Student: The target is a bacterial tRNA/rRNA methyltransferase SpoU type domain-containing protein.

Target sequence: MEKISSRKNRIICHMRAVASDPAYRSEVGQFICDGEKTLREAIEYGAEIVQVLWREGAHTDELPPETEQYCAPADLVEYASPLKSGPGPVFTVKIPQQSRDERIMRAIVIENLQDPGNVGTIIRSANAFDIDAVIMVGACADLYNPKTVRASMGAIFRQRVLRMSIDELDEFTRRQCLPLFGAALSDKAADIRNAELHRSAVAIGSEGRGLSRELLDICGGELIIPMNPHSESLNAAIAASVIMWEMSR

Starting minibinder sequence: MSEDDRELLAVAERAAEAVREGGYPSAEDDREFKRRAREGDAGEEAVERLRELAAEYAERPGLEIVGEMLRMYANMAARLLERRRRRRR

Tutor: All the structures and outcomes discussed here are computed predictions, not verified by measurement.

Student: Does changing the binder's Tyr24 to Glu count as affinity-enhancing, affinity-reducing or neutral?

Tutor: Strongly affinity-reducing, by prediction, so the starting design remains the baseline. Tyr24 sits in a loop, lying against the target's Glu171, Arg174 and Arg175 and hydrogen bonding to Glu171 and Arg175. With Glu, no reliable binding arrangement emerges. Losing the ring and bringing negative charge near Glu171 may both hurt.

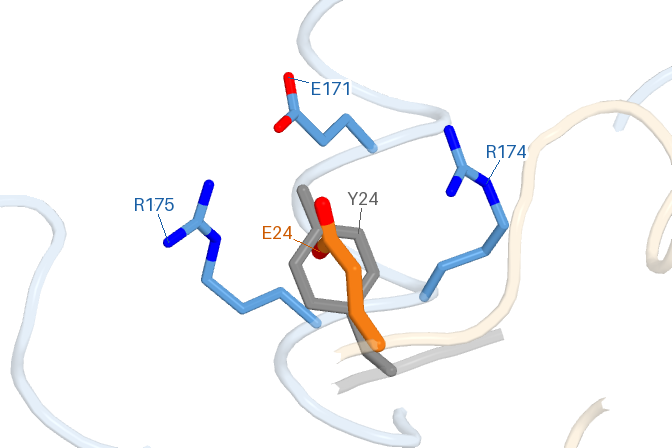
Tyr24 to Glu, with the old side chain gray, the new one orange, and the target's Glu171, Arg174 and Arg175 blue. Here and below, any dashes link polar atoms that lie close in one sampled model; a bond that most other predictions lack is treated as absent in the text.

Student: Does Ile65 to Arg strengthen binding?

Tutor: No, predicted binding gets much weaker. Ile65, in the binder's fourth helix, only grazes the target's Cys177, yet this candidate cannot be placed with confidence. Perhaps a long, positive side chain fits poorly so near the target's Arg103.

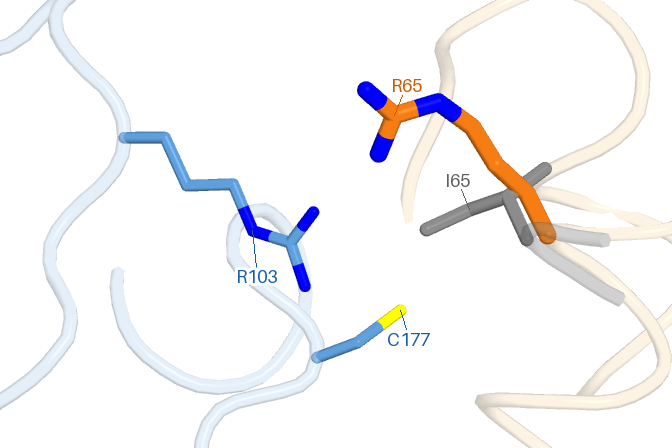
Ile65 to Arg, with the target's Arg103 and Cys177.

Student: How does Tyr24 to Glu with Met72 to Ser rank against the baseline?

Tutor: Far below it in predicted binding, with no dependable pose. Besides losing the ring at 24, the binder gives up a fourth-helix methionine that nestles against the target's Cys177, Leu178 and Pro179. Ser is probably too small and polar for that patch, but Glu24 is damaging alone, so Ser's share is unknown.

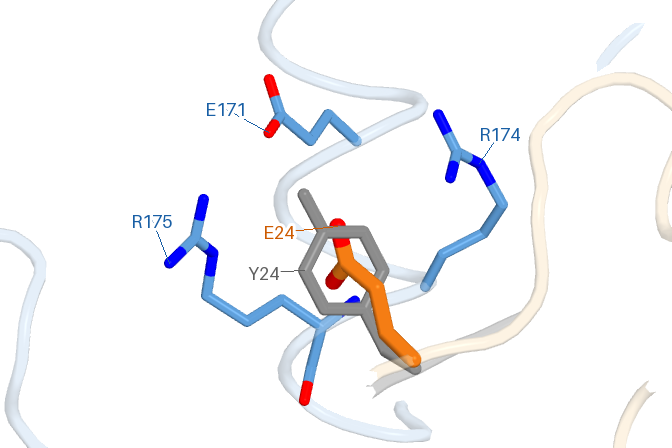
Tyr24 to Glu, with the target's Glu171, Arg174 and Arg175.

Student: Is Tyr24 to Met with Ser26 to Phe likely to hurt the interaction?

Tutor: Yes, it is expected to hurt badly, and the binder's placement becomes uncertain. Met is hydrophobic but lacks the flat ring that lies along the target's arginines. Phe adds bulk where the loop's Ser26 just brushes the target's Arg174. Either change could be responsible.

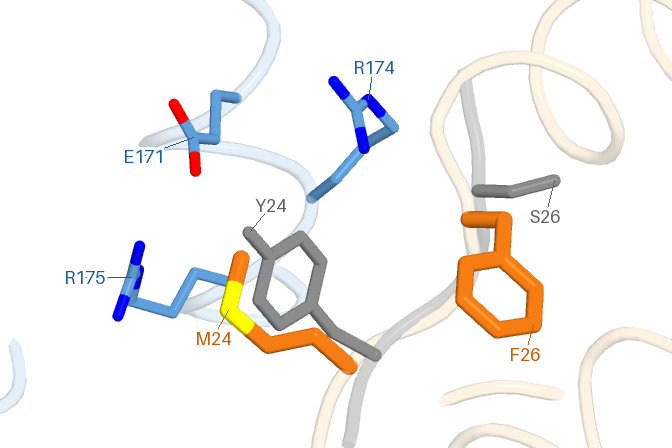
Tyr24 to Met and Ser26 to Phe, with the target's Glu171, Arg174 and Arg175.

Student: Is it true that Asn75 to Gln with Arg86 to Asp leaves binding unaffected?

Tutor: No, predicted binding rises, and both fourth-helix changes enter the baseline. Asn75 scarcely reaches the target's Glu196, whereas Gln, one carbon longer, hydrogen bonds to its backbone. Arg86 rests against the target's Lys188 and bonds to its backbone, while Asp makes no lasting contact. Gln75 looks the likelier source of the gain, though this candidate doesn't separate them.

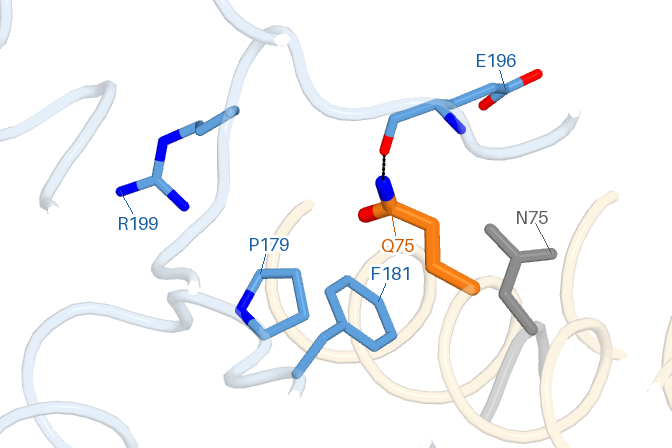
Asn75 to Gln, with the target's Pro179, Phe181, Glu196 and Arg199.

Student: How would you classify Tyr24 to Phe with Arg83 to Val?

Tutor: Neutral for predicted affinity, so neither is kept. Phe24 loses the hydrogen bond to the target's Glu171 but still lies against Glu171, Arg174 and Arg175, suggesting that the ring matters more than the hydroxyl. In the fourth helix, Arg83 only skims the target's Lys188, while Val contacts Lys188, Ala189 and Ala190. The binder's Glu82 also gains a hydrogen bond to the target's Asn194, so gains could be masking a loss.

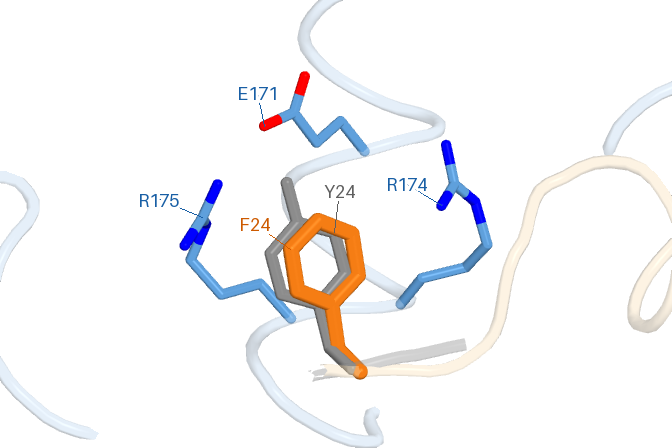
Tyr24 to Phe, with the target's Glu171, Arg174 and Arg175.

Student: Does Arg38 to Leu make binding stronger?

Tutor: No, modelled binding is far weaker. From the binder's second helix, Arg38 hydrogen bonds to the backbone of the target's Cys219. Leu cannot make that side-chain bond and finds no stable contact, and the binder sits differently. Arg38 may therefore help set its orientation.

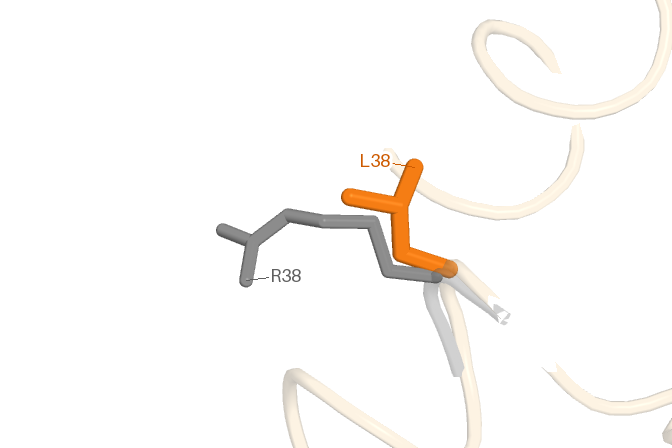
Arg38 to Leu, with no target residue near enough to be drawn.

Student: Where does Ala27 to Asp with Asp30 to Tyr rank?

Tutor: Far below the baseline in the predictions. In the second helix, Ala27 hardly meets the target's Asp170 and Arg174, while Asp30 leans on Arg174, close to the like-charged Asp170. Afterwards, Asp27 forms salt bridges with the target's Arg103 and Arg175, and Tyr30 hydrogen bonds to its Glu171 and contacts Arg174 and Arg175. These attractive-looking contacts belong to a different pose and don't explain the drop.

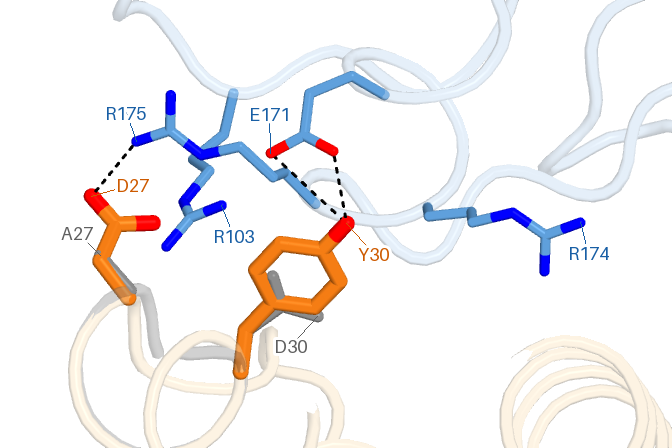
Asp30 to Tyr and Ala27 to Asp, with the target's Arg103, Glu171, Arg174 and Arg175.

Student: Is Arg83 to Gln likely to harm the interaction?

Tutor: No, it is predicted to help, and this candidate becomes the baseline. Arg83 has only a glancing contact with the target's Lys188, which is also positive. Gln settles against the target's Gly221 and Glu222, hydrogen bonding to both the backbone and side chain of Glu222. A shorter, neutral amide that can donate and accept hydrogen bonds seems to suit this loop. The binder's Asp86 also comes to rest on Lys188.

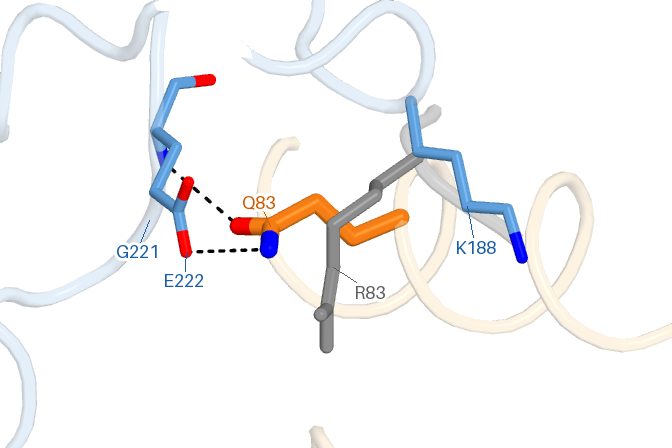
Arg83 to Gln, with the target's Lys188, Gly221 and Glu222.

Student: Would Ser26 to Tyr with Lys34 to Gly leave binding as it is?

Tutor: No, computed binding drops sharply, with no trustworthy pose. Lys34 lies against the target's Ile218 and Cys219 and hydrogen bonds to the Ile218 backbone. Gly removes that side chain and may loosen the binder's second helix, while Tyr26 may crowd the target's Arg174. Their effects can't be separated here.

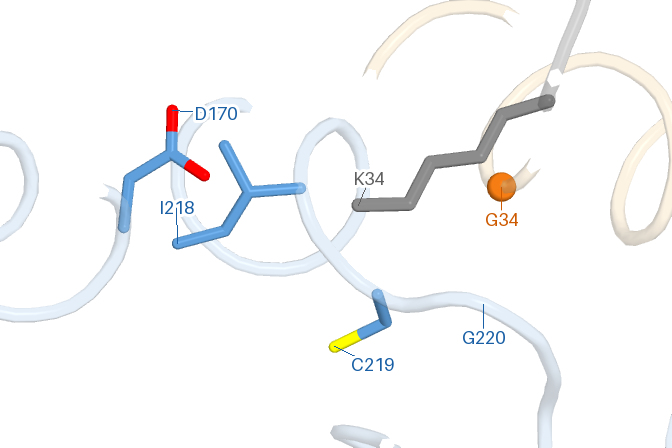
Lys34 to Gly, with the target's Asp170, Ile218, Cys219 and Gly220.

Student: Is Asp86 to Arg enhancing, reducing or neutral?

Tutor: Neutral in predicted affinity, so Asp86 stays. Both residues contact the target's Lys188, and Arg adds a hydrogen bond to the backbone of its Ala189 without clear benefit. Opposite charges fare alike near this end of the binder, which supports Gln75 as the useful half of the earlier pair.

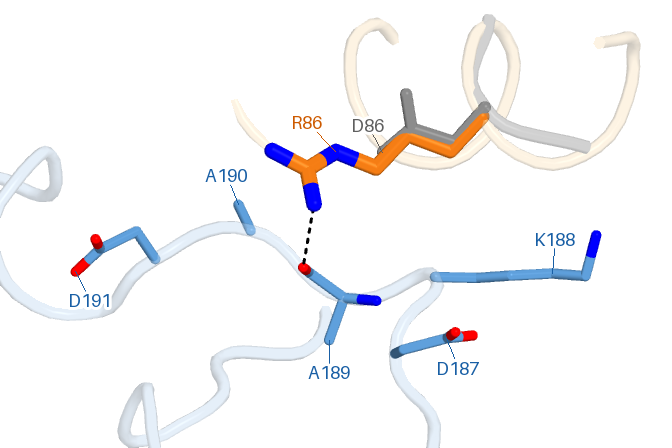
Asp86 to Arg, with the target's Asp187 through Asp191.

Student: Does Arg71 to Ile with Met76 to Asp strengthen binding?

Tutor: No, it is predicted to weaken greatly, and no convincing complex forms. In the fourth helix, Arg71 makes a salt bridge with the target's Glu196, and Met76 covers the target's Pro179, Phe181 and Gly220. Ile cannot pair with a charge, and burying Asp on a nonpolar patch is usually costly, so both may contribute.

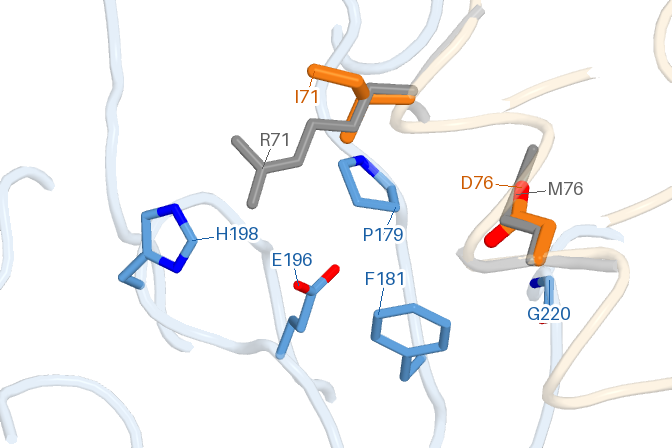
Met76 to Asp and Arg71 to Ile, with the target's Pro179, Phe181, Glu196 and Gly220.

Student: How does Glu68 to Asp compare with the baseline?

Tutor: Level with it in predicted binding, so Glu68 stays. From the fourth helix, Glu bridges to the target's Arg103 and Arg199, while the shorter Asp keeps only Arg103. Elsewhere, the binder's Gln75 gains contact with the target's Pro179, while Gln83 loses its bond to the Glu222 side chain and Asp86 leaves Lys188. Either acid appears adequate.

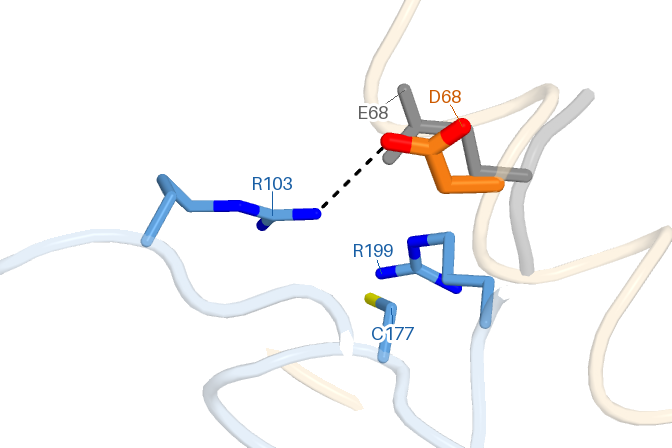
Glu68 to Asp, with the target's Arg103, Cys177 and Arg199.

Student: Is Ser26 to Trp with Asp86 to Glu likely to hurt?

Tutor: Yes, severely, according to the prediction, which leaves the binder's position unresolved. Glu preserves the charge of Asp86 beside the target's Lys188, at a position that tolerates even Arg. Suspicion falls more on Trp, a very large replacement for the serine next to the target's Arg174.

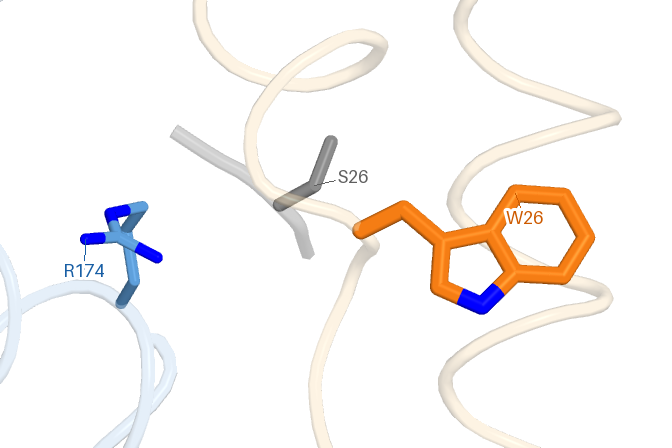
Ser26 to Trp, with the target's Arg174.

Student: Is binding unaffected by Ala27 to Leu with Met72 to Gln?

Tutor: No, modelled binding falls steeply, and the binder docks differently. Leu27 meets the target's Glu171 and Arg175, where Ala only brushes Asp170 and Arg174. Gln72 trades methionine's packing against the target's Cys177, Leu178 and Pro179 for contact with Arg174 and a hydrogen bond to the Leu178 backbone. Lost hydrophobic packing is a plausible cause, but Leu27 could also drive the shift.

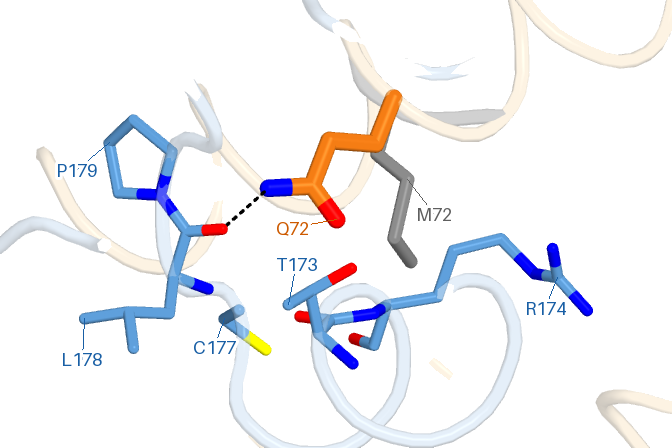
Met72 to Gln, with the target's Arg174, Cys177, Leu178 and Pro179.

Student: How would you classify Arg79 to Gly with Leu80 to Lys?

Tutor: Affinity-reducing, as computed. Arg79 rests on the target's Phe181, and Leu80 on its Gly220 and Gly221. Gly79 only grazes the target's Ala190, and Lys80 has no steady partner. The binder's Met76 also loses Phe181, and Gln83 loosens its hold on Glu222. New contacts, including a salt bridge from the binder's Arg51 to the target's Glu196, apparently don't repay the lost fourth-helix packing.

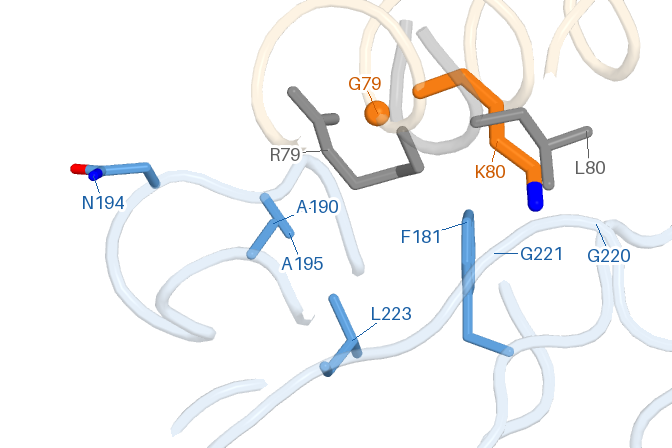
Arg79 to Gly and Leu80 to Lys, with the target's Phe181, Ala190, Gly220 and Gly221.

Student: Does Ser26 to Trp alone strengthen binding?

Tutor: No, predicted binding is much weaker, with no well-defined pose. Although Ser26 hardly contacts the target's Arg174, this change is enough to account for the earlier result alongside Glu86. Candidates with Phe or Tyr here also fare badly, so the loop probably lacks room for a ring or needs serine to keep its shape.

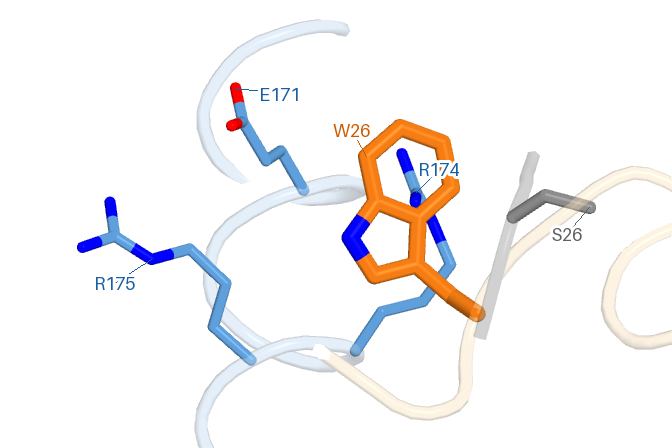
Ser26 to Trp, with the target's Glu171, Arg174 and Arg175.

Student: Which candidate is best overall?

Tutor: The one carrying Asn75 to Gln, Arg83 to Gln and Arg86 to Asp. It is predicted to bind far better than the start, with a confidently modelled interface.

Its sequence is: MSEDDRELLAVAERAAEAVREGGYPSAEDDREFKRRAREGDAGEEAVERLRELAAEYAERPGLEIVGEMLRMYAQMAARLLEQRRDRRR

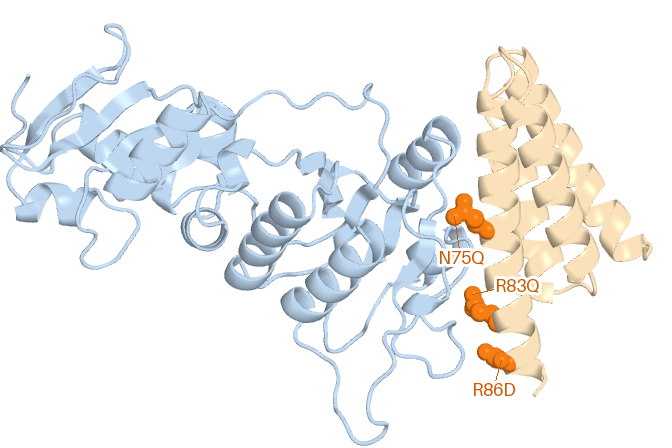
The final complex, with the target pale blue, the binder pale orange, and side chains that differ from the start as orange spheres.

Student: What does this target want from a binder?

Tutor: The predictions favor a helix that lays hydrophobic side chains, here Ile65, Met69, Met72, Met76 and Leu80, across the target's Cys177 to Phe181 stretch and its Gly220 and Gly221, with the binder's Arg79 also covering Phe181. Around that core, they favor glutamines at 75 and 83 to reach the target's backbone at Glu196 and Glu222, an acid at 68 facing its Arg103, and Arg71 facing its Glu196.

Outside that helix, they favor an aromatic ring at binder position 24 against the target's Glu171, Arg174 and Arg175, and long hydrogen bond donors at 34 and 38 for the backbone of its Ile218 and Cys219. Position 86 accepts either charge.

They argue against Glu at 24, a bulky ring at 26, Leu at 38 and Arg at 65. Polar replacements at 72, 76 and 80 also look unfavorable, although that evidence, like the case for keeping Lys34, Arg71 and Arg79, comes only from paired changes.